The target is an SCP2 domain-containing protein from Bacillaceae.

Target sequence: MAINFVDQSIDEIWEQITRMMNKHPDPHQDSECVYQFDLSGEINGTYQLILNKGRVSVEKGAPYNSECRIAMDFNEFKQLLFGCLNSTKAYMMGKIKVDGSLGLALKLEMLMKKYKDNYC

Starting antibody Fv, numbered sequentially along each chain: VH: EVQLVESGGGLVKPGGSLRLSCAASGFTFSFYWMNWVRQAPGKGLEWVGRIDNYLPDYPTDYAAPVKGRFTISRDDSKNTLYLQMNSLKSEDTAVYYCTTTTFDDEHILGFKYWGQGTLVTVSS VL: QSVLTQPPSVSGAPGQRVTISCTGSSSNLGAGALVYWYQQLPGTAPKLIIYGNSNRLSGVPDRFSASKSGPSASLAITGLQAEDEADYYCQSPDDSDDQWYVFGTGTKVTVL

A model of the two together, with the target as the first chain:
């Protein structure tokens, strides 16, 4: 079933994403890292996505050290989480800024595409 | 040492077809996003199209003047990039370069490695 | 449809400074896109010299510098030398439907 992510709040998006990733852990069972999102635009705030060997959680704020901090607006954030963003183009267009590992941002893009259930 | 070598250029009549190849060596080809860029004689550079390295579909994108007529493909087992050109027009006359976007420093992301080009002439 | 506009030519005497402008649109530099610069010596393939607005590739002399402000970018060559005589292109990603990348119109640098 296709999901209309245009109408979802950030809390609904995080709940949907974390539930899906925890239900199907195989794509991230070997991952151990912390992603940080510094969001702007419709939503302003900081969130961390924590991958811990097949377990996924989200924290508001920045309680942990992060290897990959991504500054982006909420629209690009939705596209990333629903597997619809080309991170390389977004970086070159200045739509996202990456502090730390761009390689981890690319890995996250590839991971989210494995859960893709939305039409872009 | 990185090498990109284009081949397959030549003279072809309007409406004809031609297939270009780009042989790559000195790097792990499957890690690279590949592009075709062309330069008409005495003119500037023009991006033609790209191909991603994401299996299995290898996403492609094309500039408007060539969309629907040109097809980019790659064979990672042969370290070779291809450009199939159909329905050729005189405005397609150019030196065609293959080039790369990514590998060494992910933050660079420019067209870092270039071949020396192959000339395609479309003339009656 | 989008192009990056450059002057067709600039010239300078040895040791002088020349600048090459590059002006984009809201689908590229005006949207915040990064700019890249290429040098093309006569009869050769282009060579990337500047990436990410202002960073020199390894081996590029520090007399080459670049900057970007809004929809405009600039490449400067100080201490102009005979070997700098070449064509120079800016390049950027582009968000237009029919383009992923756009090149500038090119600038011939002549050393007098």
């Amino acid at each position: 079933m296709a999901i209309n992510f245009v109408d979802q709040s950030i809390d609904e998006i995080w709940e949907q994403i974390t539930r899906m990733m925890n239900k199907h852990p195989d794509p991230h069972q070997d991952s151990e890292c912390v992603y940080q999102f510094d969001l702007s635009g419709e939503i302003n705030g900081t969130y961390q996505l924590i991958l811990n060997k097949g377990r996924v959680s989200v924290e508001k704020g920045a309680p942990y050290n992060s290897e990959c901090r991504i500054a982006m607006d909420f629209n690009e954030f939705k596209q990333l989480l629903f597997g619809c963003l080309n991170s390389t183009k977004a970086y070159m267009m200045g739509k996202i800024k990456v502090d730390g590992s761009l390689g981890l941002a690319l890995k996250l893009e590839m991971l989210m595409k494995k859960y893709k259930d939305n039409y872009c | 040492e990185v090498q990109l070598v284009e081949s397959g250029g030549g003279l072809v009549k309007p409406g004809g077809s031609l297939r270009l190849s780009c042989a790559a060596s000195g790097f792990t080809f499957s890690f690279y996003w590949m592009n075709w860029v062309r330069q008409a004689p005495g003119k500037g550079l023009e991006w033609v199209g790209r191909i991603d390295n994401y299996l299995p579909d290898y996403p492609t994108d094309y500039a408007a003047p060539v969309k629907g007529r040109f097809t980019i493909s790659r064979d990672d087992s042969k370290n070779t990039l291809y450009l199939q050109m159909n329905s050729l027009k005189s405005e397609d006359t150019a030196v065609y370069y293959c080039t790369t976007t990514t590998f060494d420093d992910e933050h660079i992301l420019g067209f870092k490695y270039w071949g020396q080009g192959t000339l395609v002439t479309v003339s009656s | 449809q989008s192009v990056l506009t450059q002057p067709p030519s600039v010239s300078g005497a040895p040791g002088q400074r020349v600048t090459i402008s590059c002006t984009g649109s809201s689908s590229n530099l005006g949207a915040g896109a990064l700019v890249y610069w290429y040098q093309q010596l006569p009869g050769t393939a282009p060579k990337l010299i500047i990436y990410g607005n202002s960073n020199r590739l390894s081996g590029v002399p520090d007399r080459f510098s670049a900057s970007k402000s809004g929809p405009s970018a600039s490449l400067a060559i100080t201490g102009l030398q005979a070997e700098d005589e070449a064509d120079y292109y800016c390049q950027s990603p582009d968000d237009s439907d029919d383009q992923w990348y756009v090149f500038g119109t090119g600038t011939k640098v002549t050393v007098l």

Every structure and binding outcome here is a prediction from modeling, not a measurement.

## Variant 1: light L34S

Light L34, in CDR-L1, rested against target Y91 and M92 and shared a backbone hydrogen bond with M92. For L34S, the prediction was much weaker binding than the starting design, which remained the current lead.

The variant could not be placed reliably on the target. Serine can make the same backbone bond, so the likely problem was losing leucine's hydrophobic bulk.

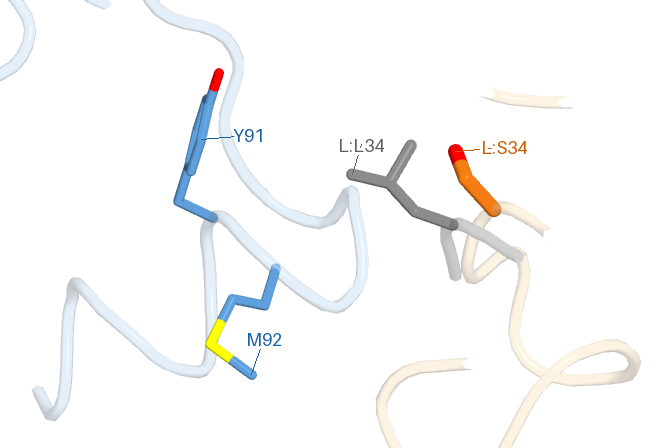
Light L34S beside target Y91 and M92, with the old side chain in gray, the new one in orange and target residues in blue. In every panel, a dashed line is a polar contact in that particular model; only those that persist from model to model count as bonds in the text.

## Variant 2: light Y36L + W100Q

Light Y36, in CDR-L1, grazed target M92, while light W100, in CDR-L3, lay against target N86 and K89. Together, Y36L + W100Q severely compromised predicted affinity and were dropped.

No convincing binding arrangement emerged. Removing two aromatic rings may have cost both contact surface and loop support, though neither mutation can be blamed individually.

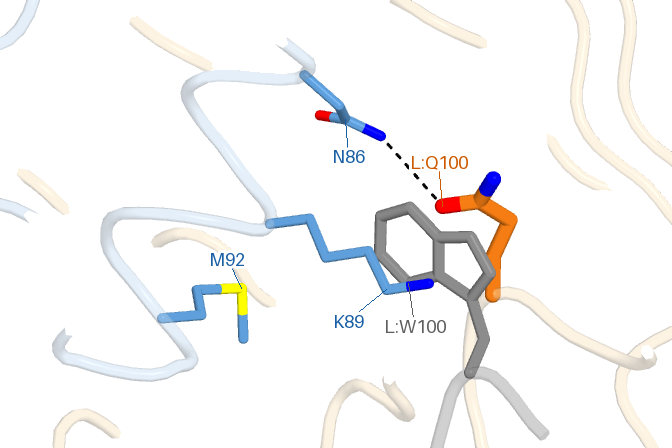
Light W100Q with target N86, K89 and M92.

## Variant 3: heavy W33E

Heavy W33, in CDR-H1, leaned on target T88. In the W33E variant, the modeled hold on the target was stronger, making it the current lead.

The glutamate made no lasting target contact, but light Y36 now settled against target M92. Removing the bulky ring perhaps let the antibody seat better.

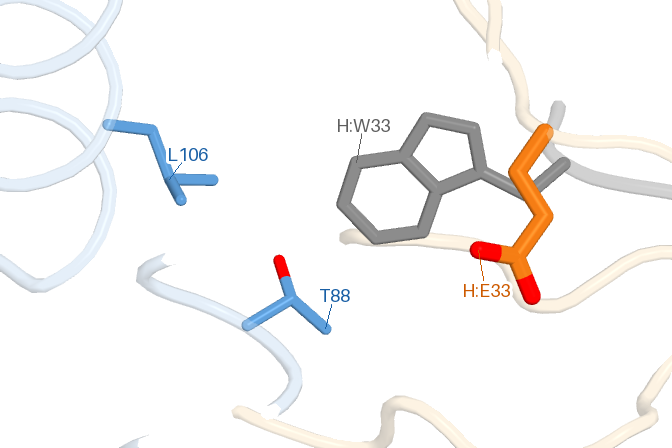
Heavy W33E with target T88 and L106.

## Variant 4: heavy Y54N + light G32L

Heavy Y54, in CDR-H2, contacted M110 and K113 on a target helix, and light G32, in CDR-L1, skimmed target M92, M93 and G94. With Y54N + G32L, predicted affinity roughly matched the current lead, which stayed.

The asparagine kept only the K113 contact, and the leucine engaged no more than glycine had. Contact with target M110 appeared dispensable.

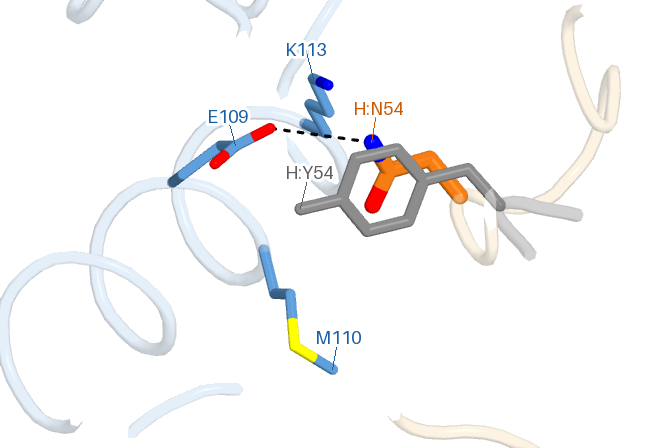
Heavy Y54N with target E109, M110 and K113.

## Variant 5: heavy F103L + light D95T

Heavy F103, in CDR-H3, sat against target L106. Light D95, in CDR-L3, touched target M93 and formed a salt bridge with K95. The prediction for F103L + D95T was essentially unchanged binding, and the pair was not kept.

Leucine still reached target L106, while threonine only brushed target K89 and M93. A new hydrogen bond from heavy D105 to the target G103 backbone may have offset the lost salt bridge.

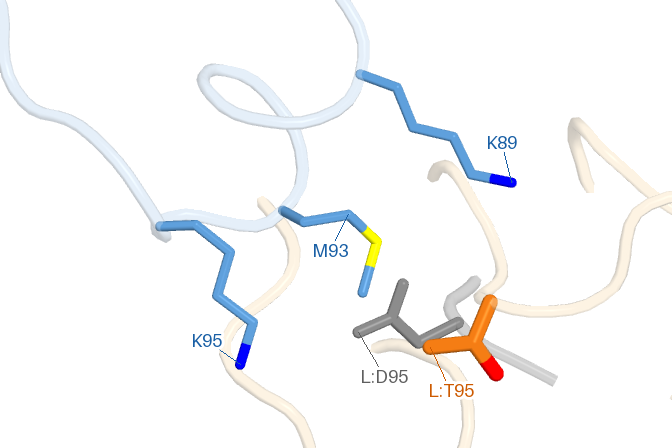
Light D95T with target K89, M93 and K95.

## Variant 6: heavy D52I + F103N

Heavy D52, in CDR-H2, hydrogen-bonded to target N86, and heavy F103 met target L106. Introducing D52I + F103N gave a far lower computed affinity, so both were discarded.

Isoleucine, whose side chain cannot hydrogen-bond, scarcely reached target N86. Asparagine still met target L106, and heavy D105 again bonded to the target G103 backbone. The lost N86 bond, a polar amide against leucine, or both could have been responsible.

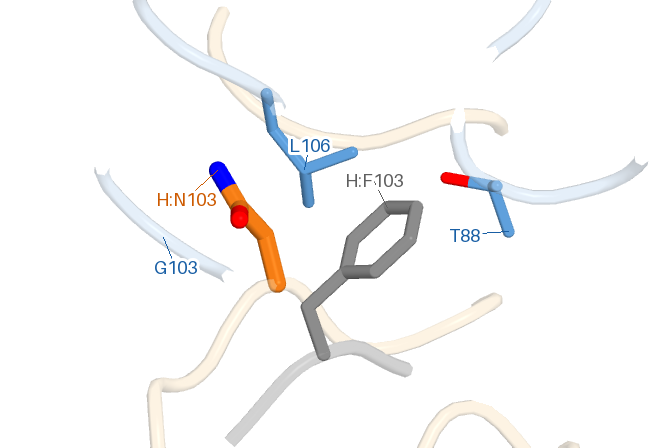
Heavy F103N with target T88, G103 and L106.

## Variant 7: heavy F31D + F103Y

Heavy F31, in CDR-H1, had no persistent target contact, while heavy F103 rested on target L106. In the F31D + F103Y variant, the predicted grip was stronger, and it became the current lead.

The aspartate also stayed unengaged, but tyrosine covered target L102, G103 and L106. The heavy H107 backbone gained a hydrogen bond to target Y91, while light Y36 eased off target M92. Tyrosine's broader coverage is a plausible cause, although it was never tested alone.

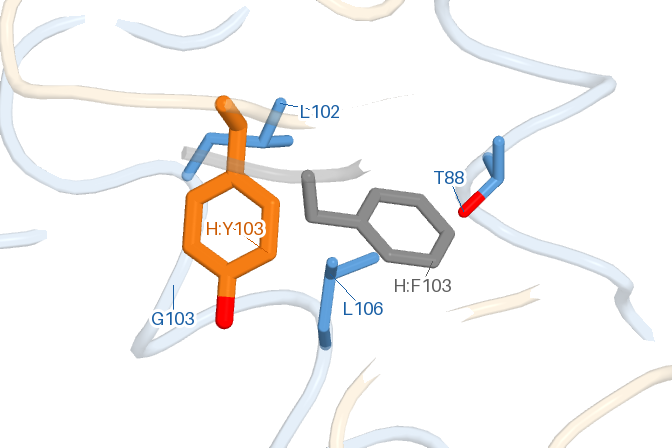
Heavy F103Y with target T88, L102, G103 and L106.

## Variant 8: heavy Y54F + light S27D

Heavy Y54 lay along target M110 and K113, now also hydrogen-bonding to the K113 backbone. Light S27, in CDR-L1, grazed target M93. Y54F + S27D left predicted affinity about level, and the current lead stood.

Phenylalanine gave up the hydrogen bond but touched target E109, M110 and K113, while the aspartate remained peripheral. The tyrosine hydroxyl seemed to matter little here.

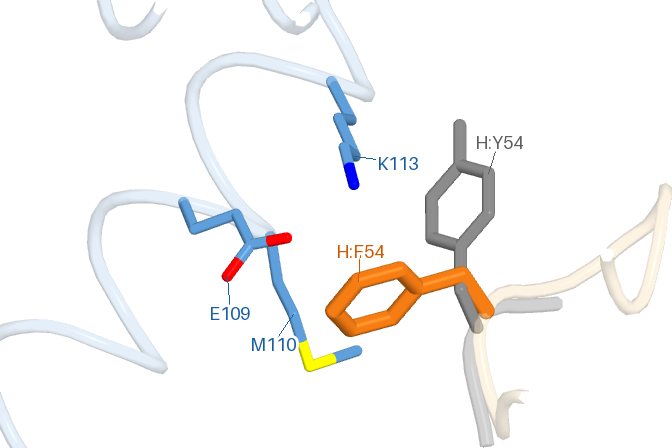
Heavy Y54F with target E109, M110 and K113.

## Variant 9: light G32R + P93F

Light G32 sat at the fringe of target M92, M93 and G94, and light P93, in CDR-L3, nestled against both methionines. For G32R + P93F, the prediction was sharply weakened binding, and neither was retained.

Arginine met target G94 and phenylalanine still touched the methionines, but heavy H107 lost its packing and hydrogen bonds with target Y91. The added bulk, or the loss of proline's rigidity, may have shifted the interface.

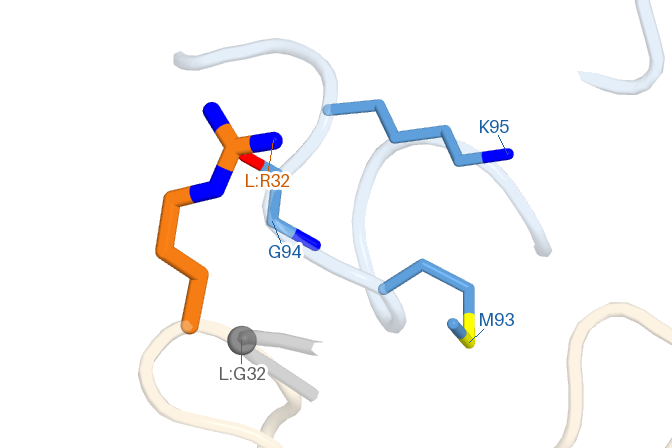
Light G32R with target M93, G94 and K95.

## Variant 10: light G32Y + Y101F

Light G32 skimmed target M92, M93 and G94, while light Y101, in CDR-L3, pressed on M92. Introducing G32Y + Y101F roughly conserved modeled affinity, leaving the current lead in place.

The new tyrosine stayed marginal, and phenylalanine preserved the M92 contact. Heavy H107 again let go of target Y91, but hydrogen bonds appeared from heavy E33, D105 and E106 to target N86, L102 and Y91, respectively, possibly compensating.

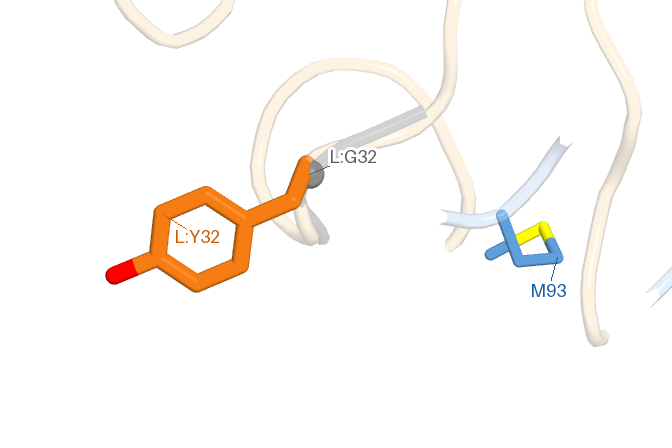
Light G32Y with target M93.

## Variant 11: heavy T101I + E106R

In CDR-H3, heavy T101 had no stable target contact, and heavy E106 only brushed target Y91. In the T101I + E106R variant, the computed hold was stronger, and it became the current lead.

Isoleucine reached target M92, while arginine lay against target G100 and hydrogen-bonded to its backbone. Heavy D105 gained a backbone bond with target L102, and heavy I108 met target T88 and Y91. In exchange, heavy Y103 left target G103, and heavy H107 lost its hydrogen bonds to target Y91.

Either mutation could have helped: isoleucine suits a greasy methionine, and arginine can donate hydrogen bonds to backbone carbonyls.

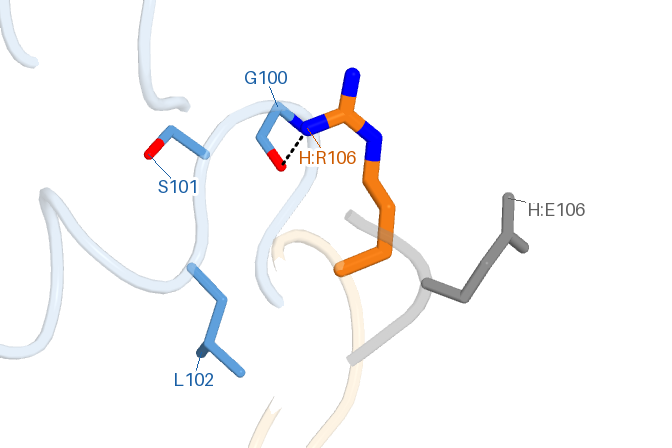
Heavy E106R with target G100, S101 and L102.

## Variant 12: heavy Y54H

Heavy Y54 now hydrogen-bonded to target K116 while touching M110 and K113. With Y54H, predicted affinity stayed close to the current lead, which was retained.

Histidine kept the packing without the K116 bond, suggesting that this bond contributed little.

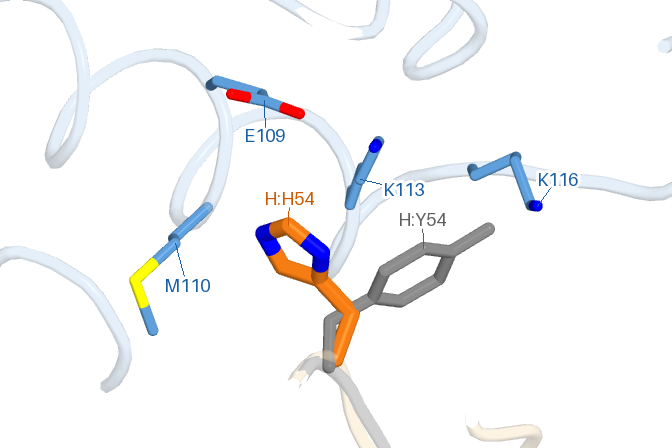
Heavy Y54H with target E109, M110, K113 and K116.

## Variant 13: heavy Y54L + light P93A

Heavy Y54 contacted target M110, K113 and K116, and light P93 touched target M92 and M93. The prediction for Y54L + P93A was little change in binding, so the current lead stayed.

Leucine kept only K113, alanine still met both methionines, and light A33 gained a backbone bond with target M93. Proline itself therefore seemed unnecessary, at least when replaced by something small.

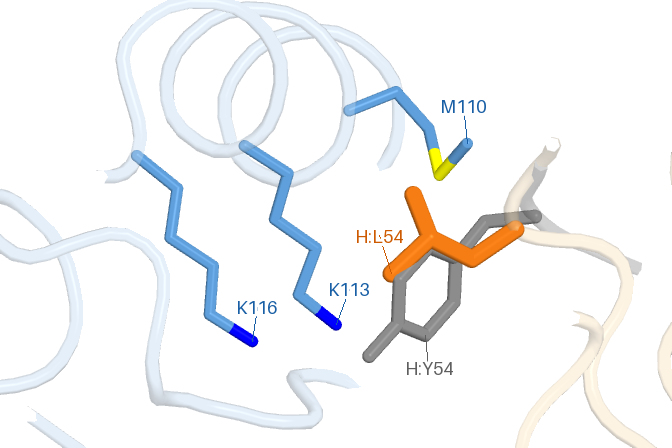
Heavy Y54L with target M110, K113 and K116.

## Variant 14: heavy I101T + light L34I

Heavy I101 touched target M92, and light L34 held target Y91 and M92, with a backbone bond to the latter. Together, I101T + L34I lowered predicted affinity and were set aside.

The new light-chain isoleucine preserved leucine's contacts, but threonine lost target M92, and heavy R106 no longer lay against target G100. Lost hydrophobic contact is a likely cause, though a poorer fit at light 34 cannot be excluded.

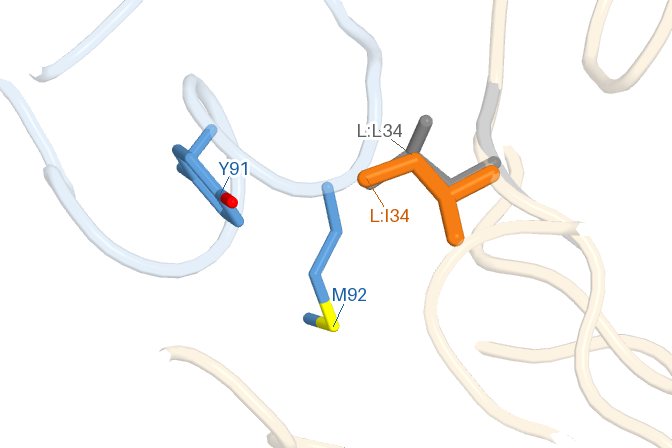
Light L34I with target Y91 and M92.

## Variant 15: heavy D104M

Heavy D104, in CDR-H3, made only glancing contact with target L102. In the D104M variant, the modeled hold was weaker, and the mutation was dropped.

Methionine found no steady partner. Heavy D105 lost its backbone bond with target L102, heavy L109 replaced heavy I108 against target T88 and Y91, and heavy Y103 regained target G103. The aspartate probably helped shape the loop.

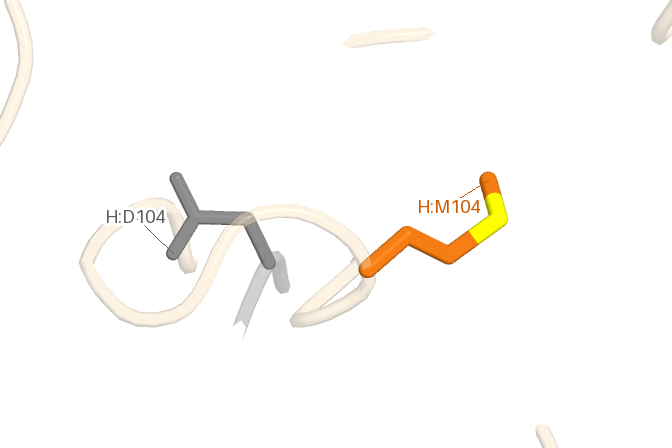
Close-up of heavy D104M.

## What this target wants

The best design was variant 11, carrying heavy F31D + W33E + T101I + F103Y + E106R. It had a confidently modeled interface and was predicted to bind far better than the start.

Final sequence: VH: EVQLVESGGGLVKPGGSLRLSCAASGFTFSDYEMNWVRQAPGKGLEWVGRIDNYLPDYPTDYAAPVKGRFTISRDDSKNTLYLQMNSLKSEDTAVYYCTTITYDDRHILGFKYWGQGTLVTVSS VL: QSVLTQPPSVSGAPGQRVTISCTGSSSNLGAGALVYWYQQLPGTAPKLIIYGNSNRLSGVPDRFSASKSGPSASLAITGLQAEDEADYYCQSPDDSDDQWYVFGTGTKVTVL

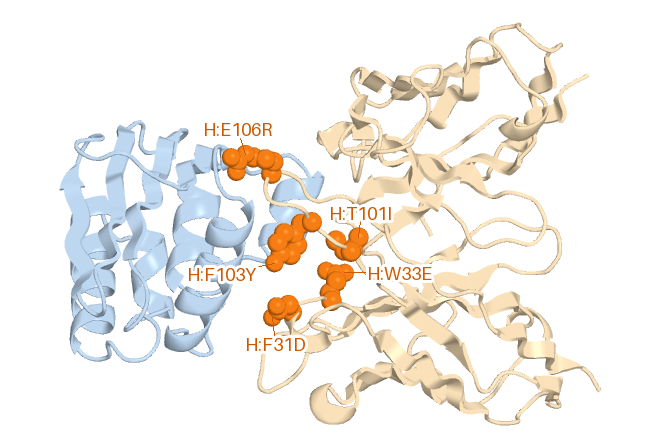
The final complex, with the target in pale blue, the binder in pale orange and side chains changed from the start as orange spheres.

The predictions favor hydrophobic cover for target Y91, M92 and M93: leucine at light 34, a small residue at light 93, an aromatic ring at light 101, and isoleucines at heavy 101 and 108. They also favor keeping the light Y36 and W100 pair, and placing heavy Y103 against target L102 and L106.

Around that core, the favored design has heavy D52 bonding to target N86, heavy D105 and R106 engaging the target backbone, and heavy D104 apparently supporting their loop. Heavy 54 tolerated varied side chains, and the light D95 salt bridge appeared replaceable.

The predictions disfavor serine at light 34, tryptophan at heavy 33 and methionine at heavy 104. On evidence from paired mutations only, they also caution against bulk at light 93 with arginine at light 32, and against losing the heavy 52 hydrogen bond while making heavy 103 small and polar.